User: Which surface of the target does this binder cover? The target is a helix-turn-helix transcriptional regulator from Corynebacterium, and the binder is a nanobody, numbered sequentially along its chain.

Target: MSDTFNALLRAQTEKDPAFAEVYERELKRIQTYDRIVNTIEEHRENLGLTKKRMAQDSGIPYSSVRRLLTSSGREVNPTVGTLADLAASVNLRLTLEPDAERLETHS

Starting binder: QVQLQESGGGLVQAGGSLRLSCAASGYNSYIVLRGWYRQAPGKEREFVAAIFVGGGTLYADSVKGRFTISRDNAKNTVYLQMNSLKPEDTAVYYCAALNYGPYPTYYWGQGTQVTVSS

Predicted starting complex, target first:
């Protein structure tokens, strides 16, 4: 149910533009992080790798791998290098893709 | 499931100060903000202050300059320092957490009474 929206949140964002701006920025940042981490986790599962083995292969401490890959560890802000090493351990590389929304705006 | 517990409410004279605390526990997938709302008798629940996961803060106009929201991530606790209290600040104060998952949902504490006497 991707369309369910809390009525209080809607009212707050509609009546307070500063709230809406910060909320949307924070949400977009979190969603980007989640997309990267979830993709890495999906590939780890598909390869049958344990998080312990991923830590060995990436050179990242096991406790850090666990924290980065769990949805409850939100306060981590890993470096690009750490994300690149995790991605590489499951045969992924980090790249940038054009934002289709912004490309349509410029064309 | 996220559980929130407020503490620190009470009776205080106008001009005084109180510090509210909100400890969070339980399983939680994604919280985008923690904050405070308040509700006076016969009125609707209104926004007071929020702190976002990235550290940004926002305040209702009625409390700017008097209230400060802060957090201690190690204790999973959010604080509301309330200074220069006025009788119109009298309300039940609710701690809130908003997750951003597929179904954005506010989680609420049980509320703590703040009473400011003139």

Model: It covers a mostly helical surface, including the target's hydrophobic Leu8, Leu9, Phe19, Val22, Tyr23, Leu27 and Ile30, and reaches a polar stretch from Ser71 to Glu75. All structures and outcomes here are computed from models of the interface, not measured. Each variant is compared with the parent, the best design so far.

User: Take S29D, Y30S, L58M and Y100T. In CDR1, Ser29 grazes target Ser71 and Ser72, and Tyr30 meets target Asp34, Ser71 and Arg74. CDR2's Leu58 covers target Ala18, Phe19 and Val22. CDR3's Tyr100 lies along target Leu27, Ile30 and Gln31 and hydrogen-bonds to Asp34. Is this bad news for binding?

Model: Yes, predicted binding is far worse, and the variant has no reliable placement. Shrinking two interface rings at once may cost too much contact.

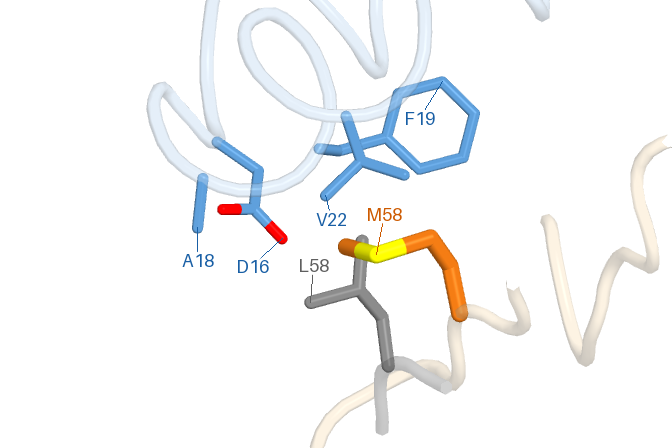
L58M beside target Asp16, Ala18, Phe19 and Val22, with the old side chain gray, the new one orange and the target blue. Throughout, dashed lines are the polar contacts of just the one model drawn; the text counts only contacts that most of the models share.

User: Is binding preserved with Y100I and Y106L? Tyr100 has those same contacts, and Tyr106, also in CDR3, rests on target Leu8 and Leu9.

Model: No, it's predicted to fall sharply, with no dependable pose. Both replacements are hydrophobic but lack a ring and hydroxyl; either could be responsible.

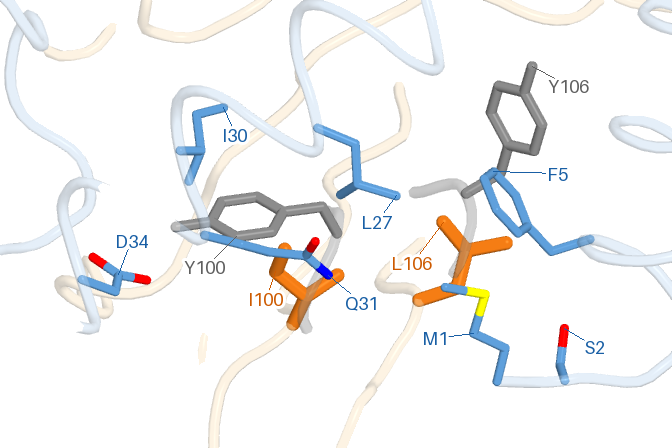
Y100I and Y106L with target Phe5, Leu27, Ile30, Gln31 and Asp34.

User: Is binding worse or better with Y27L in CDR1 and P102L in CDR3? Neither old residue touches the target consistently.

Model: Much worse in the prediction, and the docking is uncertain. The contacts don't explain this, though loop shape might.

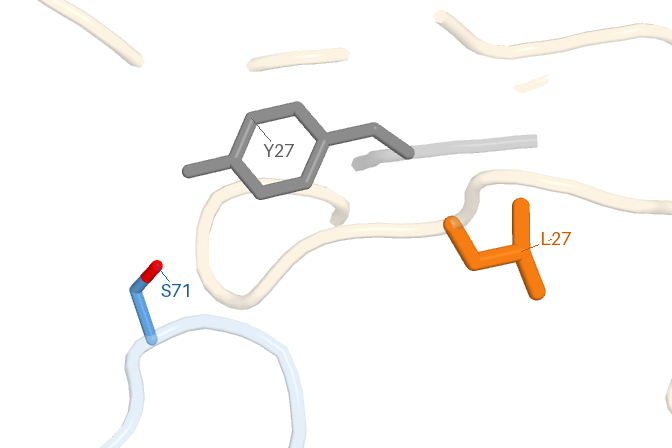
Y27L near target Ser71, laid onto the parent's pose.

User: Label N28T, Y30G, L58Y and Y106D as gain, loss or neutral. CDR1's Asn28 brushes target Ser71 and Ser72. Tyr30 meets target Asp34, Ser71 and Arg74, Leu58 the Phe19 patch, and Tyr106 the two leucines.

Model: A predicted loss, without a trustworthy pose. Aspartate may be poorly suited to lie against leucines, but four simultaneous changes leave the cause open.

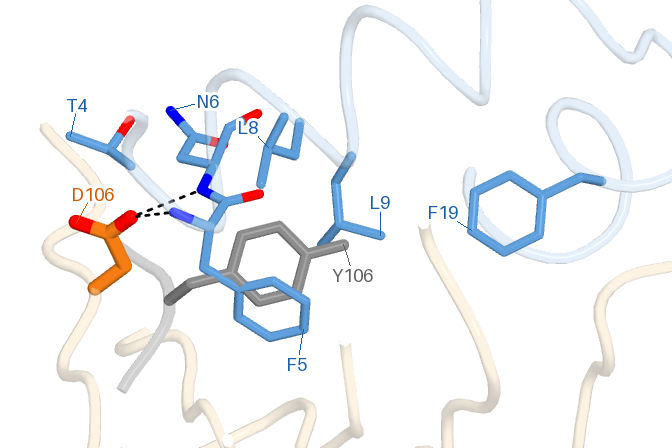
Y106D with target Phe5, Asn6, Leu8 and Leu9.

User: Are S29R, V53I, G54Q and Y103L bad news? Ser29 skims target Ser71 and Ser72. In CDR2, Val53 touches target Ile30, and Gly54's backbone hydrogen-bonds to target Glu26. CDR3's Tyr103 has no lasting contact.

Model: Yes, modelled binding is worse, and no convincing pose emerges. Three interface positions grow, so crowding is plausible.

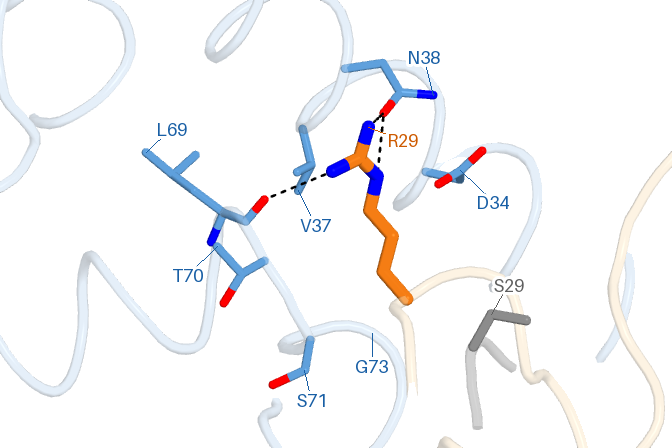
S29R with target Asp34, Asn38, Thr70, Ser71 and Gly73.

User: Does binding survive L98I, Y100A, Y103R and Y106S? CDR3's Leu98 contacts target Leu9 and Tyr23. Tyr100 spans target Leu27 to Asp34, Tyr103 has no regular partner, and Tyr106 covers target Leu8 and Leu9.

Model: It's predicted to weaken, with the placement unresolved. Removing three CDR3 rings may strip away packing or support for the loop.

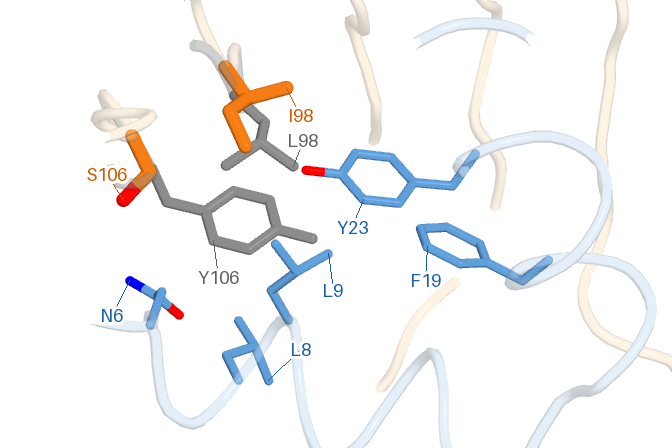
Y106S and L98I with target Leu8, Leu9, Phe19 and Tyr23, laid onto the parent's pose.

User: Worse or better with V32I and F52L? CDR1's Val32 touches target Tyr23 and Ile30, while CDR2's Phe52 sits against target Phe19, Val22, Tyr23 and Glu26.

Model: Far worse, by prediction, with no credible pose. Leucine may not replace a broad ring among those aromatic neighbours, although V32I could contribute.

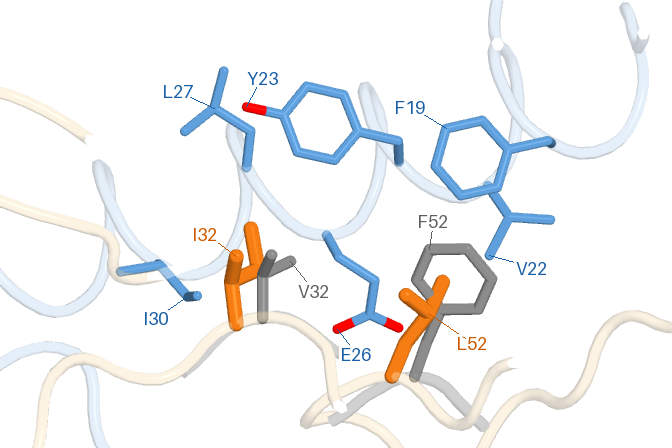
F52L and V32I with target Phe19, Val22, Tyr23, Glu26 and Ile30.

User: Gain, loss or neutral for S29G and G56T? Ser29 just reaches target Ser71 and Ser72, and CDR2's Gly56 just reaches target Glu26.

Model: A predicted gain, making this the new parent. Gly29 forms backbone-to-backbone hydrogen bonds with target Ser71 and Gly73, perhaps because glycine permits a closer approach. Thr56 rests on target Val22 and hydrogen-bonds to Arg25, suiting its part-greasy, part-polar side chain. Binder Tyr30 picks up target Tyr33, while framework Asn73 leaves target Glu75. Neither change can be credited alone.

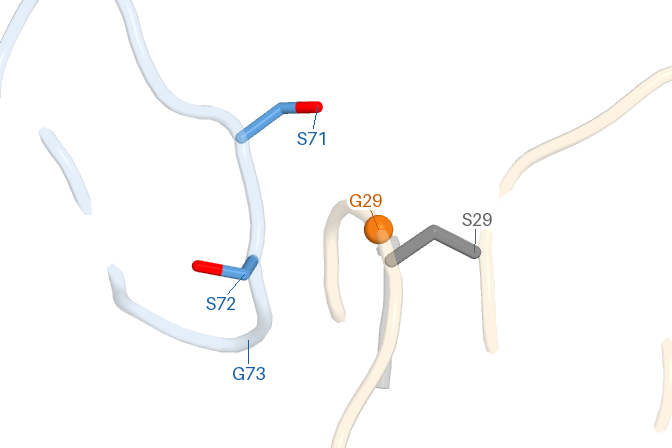
S29G beside target Ser71, Ser72 and Gly73.

User: Are V32F and R34H, both in CDR1, bad news? Val32 contacts target Tyr23 and Ile30, and Arg34 grazes target Glu75.

Model: Neither good nor bad: predicted binding is about the same, so the parent stays. Phe32 adds target Glu26 and Leu27 to valine's contacts, and His34 makes no consistent contact. Thr56 trades its bond to target Arg25 for one to Glu26, and binder Tyr30 loses its bond to target Asp34. Gains and losses may cancel.

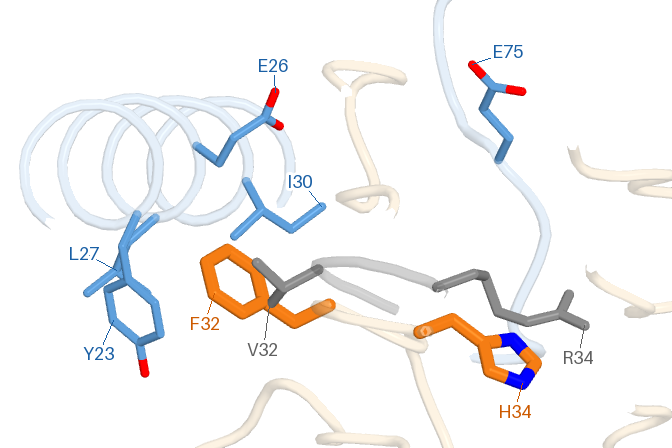
V32F and R34H with target Tyr23, Glu26, Leu27, Ile30 and Glu75.

User: Is binding preserved with Y27W, N28D, L33R and G54D? Tyr27 now touches target Gly73, and Asn28 brushes target Ser71 and Gly73. CDR1's Leu33 lies on target Phe19, and Gly54's backbone bonds to target Glu26.

Model: No, a large drop is predicted, and the pose is unreliable. Arginine brings charge to a hydrophobic patch, and Asp54 would approach the like-charged target Glu26. Either might hurt.

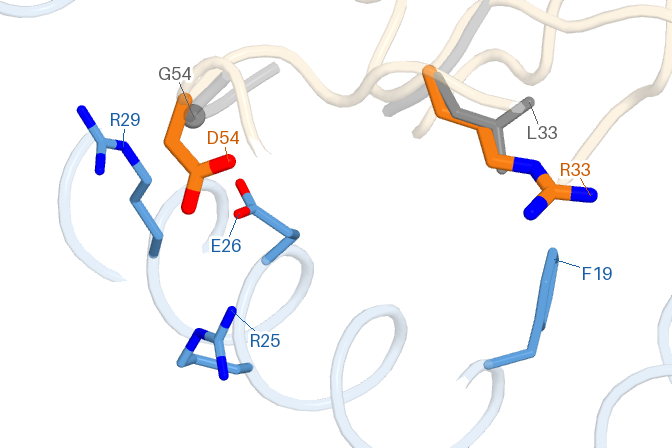
G54D and L33R with target Phe19, Arg25, Glu26 and Arg29, laid onto the parent's pose.

User: Worse or better with G29S, Y30I, F52V and T56M? Gly29 bonds to the target backbone, and Tyr30 contacts target Ile30, Tyr33, Asp34 and Ser71. Phe52 covers target Phe19, Val22, Tyr23 and Glu26, and Thr56 meets target Val22 and Arg25.

Model: Worse in the model, and the binder shifts. Ser29 loses the backbone bonds, and binder Ile30 touches target Ile30, Gln31 and Asp34 without tyrosine's hydrogen bond. Val52 only skims target Leu9 and Phe19, while Met56 settles on target Phe19, Val22 and Tyr23. Methionine seems to occupy the surface Phe52 vacates without making up the losses.

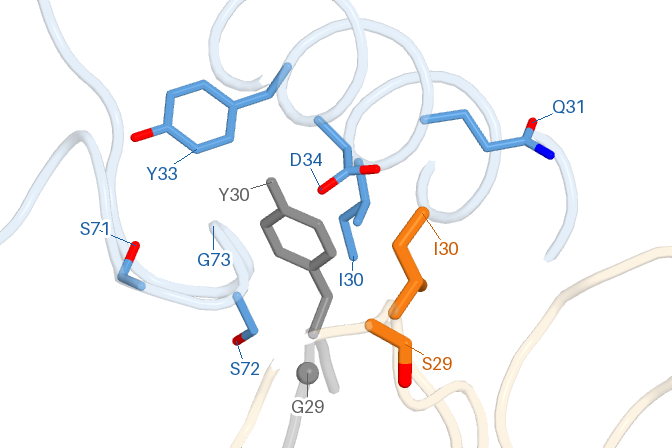
Y30I and G29S with target Ile30, Gln31, Asp34, Ser71 and Ser72.

User: How would you label Y30P, G54A, L58E and Y100P? Tyr30 and Gly54 hydrogen-bond to target Asp34 and Glu26, respectively. Leu58 covers target Phe19 and Val22, and Tyr100 covers target Leu27, Ile30 and Gln31.

Model: A large predicted loss, with no settled pose. Prolines may distort both loops, and glutamate probably suits the hydrophobic patch poorly.

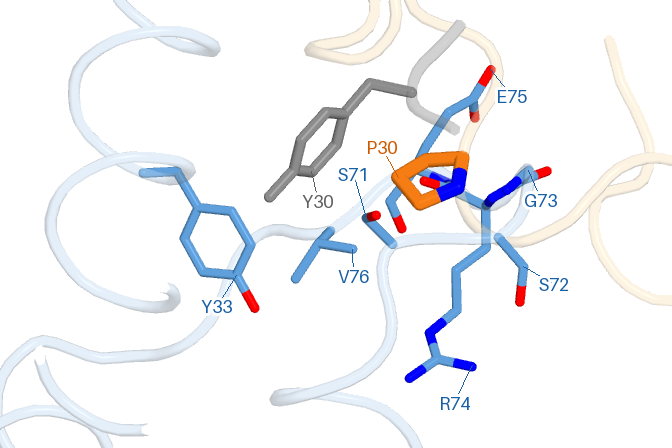
Y30P with target Tyr33, Ser71, Arg74 and Glu75, laid onto the parent's pose.

User: Are Y30G, V32F, L58Y and Y100V bad news? Tyr30 contacts target Ile30, Tyr33, Asp34 and Ser71, and Val32 target Tyr23 and Ile30. Leu58 and Tyr100 sit as just described.

Model: No, good news: predicted binding improves, and this becomes the parent. Gly30's backbone hydrogen-bonds to target Arg74 and Glu75. Phe32 spans target Tyr23, Glu26, Leu27 and Ile30. Tyr58 covers target Asp16, Ala18 and Phe19, hydrogen-bonding to Asp16 and Phe19's backbone. Val100 retains target Leu27 and bonds through its backbone to target Arg74. Gly54 loses its bond to target Glu26.

Smaller residues at binder positions 30 and 100 may let the loops approach target Arg74. Y30G and L58Y appeared earlier in a losing variant, and V32F in a neutral one, so context seems to matter.

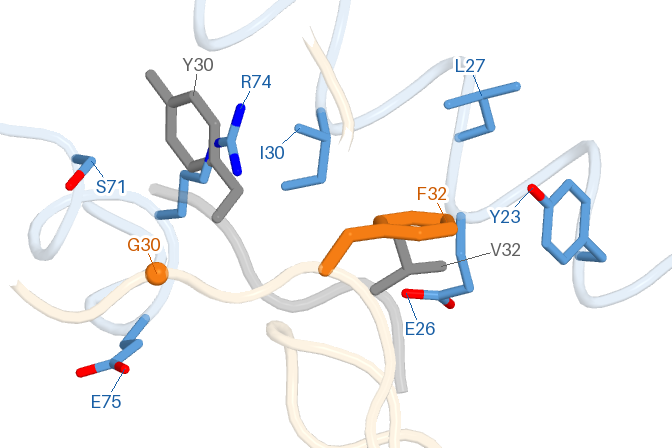
Y30G and V32F with target Tyr23, Glu26, Leu27, Ile30, Arg74 and Glu75.

User: Is binding preserved with G30D, F32T, F52G and T56E? Gly30 bonds to target Arg74 and Glu75, the two phenylalanines together cover target Phe19 to Ile30, and Thr56 bonds to target Glu26.

Model: No, it's predicted to be greatly reduced, and the placement is doubtful. Losing both rings probably hollows out the interface, while the new acids may repel target Glu26 and Glu75.

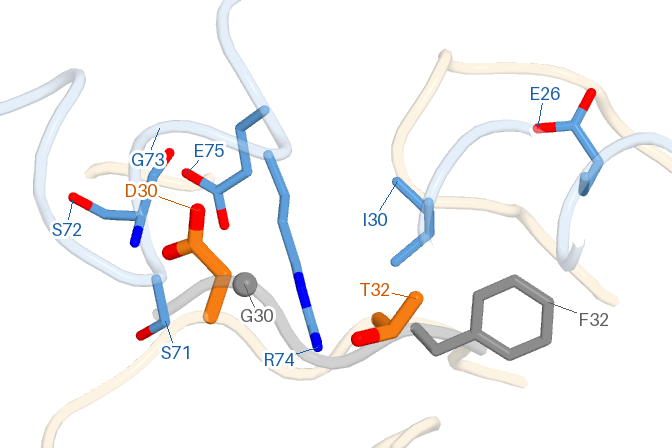
F32T and G30D with target Glu26, Ile30, Arg74 and Glu75, laid onto the parent's pose.

User: Worse or better with N99D and V100W in CDR3? Both old residues hydrogen-bond to target Arg74, Val100 through its backbone, and Val100 also touches target Leu27.

Model: Neither; the prediction is essentially unchanged, and the parent stays. Asp99 only grazes target Arg74 despite their opposite charges. Trp100 keeps both of valine's contacts and adds target Ile30, which binder Val53 releases. Position 100 evidently has room for a ring here, but the pair brings no net benefit.

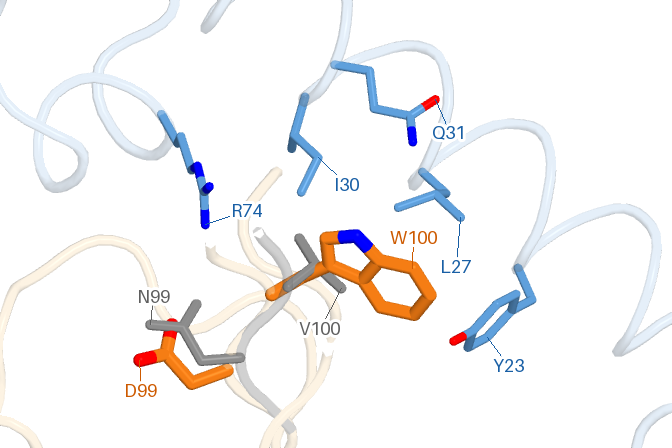
V100W and N99D with target Leu27, Ile30 and Arg74.

User: Gain, loss or neutral for G30N, V53F, T56D and Y106W? Gly30 bonds to target Arg74 and Glu75, and Val53 touches both plus target Ile30. Thr56 bonds to target Glu26. Tyr106 now lies on target Phe5 and bonds to Asn6.

Model: A large predicted loss. Asn30 turns to target Ile30 and Asp34, Phe53 meets target Ile30 and Tyr33, and Gly29 loses its bond to target Ser71. Asp56 forms salt bridges with target Arg25 and Arg29 but sits near the like-charged Glu26. Trp106 keeps tyrosine's partners and adds target Leu9. Pulling away from the target's Ser71 to Glu75 stretch probably outweighs the new contacts.

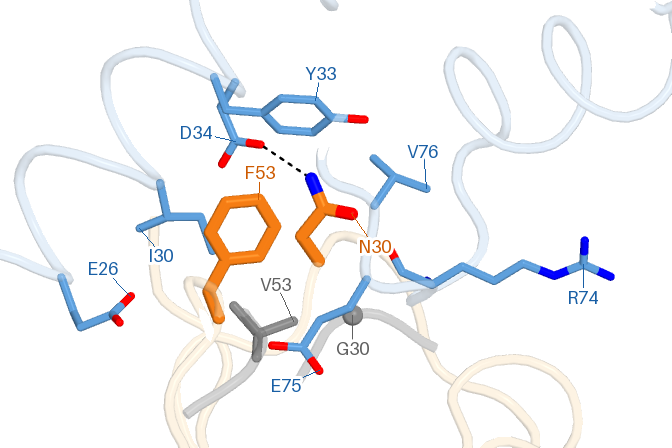
G30N and V53F with target Ile30, Tyr33, Asp34, Arg74 and Glu75.

User: Are G29I, G54Y, T56D and Y106H bad news? Gly29's backbone bonds to target Ser71. Gly54 grazes target Glu26, Thr56 bonds to it, and Tyr106 meets target Phe5 and Asn6.

Model: Yes, predicted binding is far worse. Ile29 loses the backbone bond, and Gly30 loses its bond to target Glu75. Tyr54 reaches target Glu26, Arg29 and Asn77, while Asp56 faces Glu26 without salt bridges. His106 keeps target Phe5 but trades Asn6 for a bond to target Ser2's backbone. Lost CDR1 bonds and charge repulsion are plausible causes.

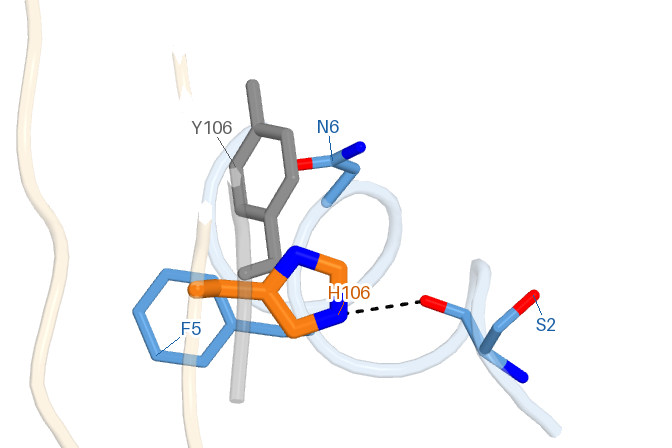
Y106H beside target Ser2, Phe5 and Asn6.

User: Which design is best overall, and what does this target want?

Model: The best carries S29G, Y30G, V32F, G56T, L58Y and Y100V. It has a confidently modelled interface and is predicted to bind far better than the start.

Final binder: QVQLQESGGGLVQAGGSLRLSCAASGYNGGIFLRGWYRQAPGKEREFVAAIFVGGTTYYADSVKGRFTISRDNAKNTVYLQMNSLKPEDTAVYYCAALNVGPYPTYYWGQGTQVTVSS

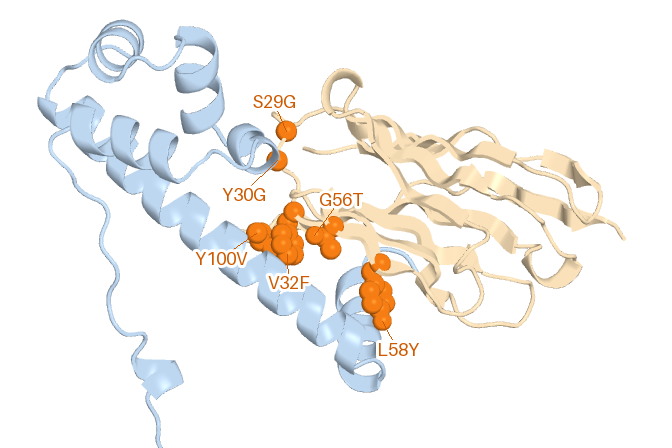
The final complex, with the target pale blue, the binder pale orange and side chains that differ from the start as orange spheres.

The predictions favor aromatic cover for the target's Phe19 to Ile30 surface, supplied by binder Phe52, Phe32 and Tyr58, whose hydroxyl can also satisfy target Asp16. Binder Leu98, Tyr106 and framework Tyr37 and Trp108 cover the patch around target Phe5 and Leu8. Against target Ser71 to Glu75, the predictions favor backbone hydrogen bonds from glycines at 29 and 30. Position 100 accepts valine or tryptophan in this setting, and small, neutral Thr56 suits target Glu26.

They disfavor shrinking Phe52, replacing Tyr106 or Gly54, enlarging Gly29 or Gly30, and placing acids near target Glu26. Every variant combines several changes, so these preferences for individual positions remain inferences.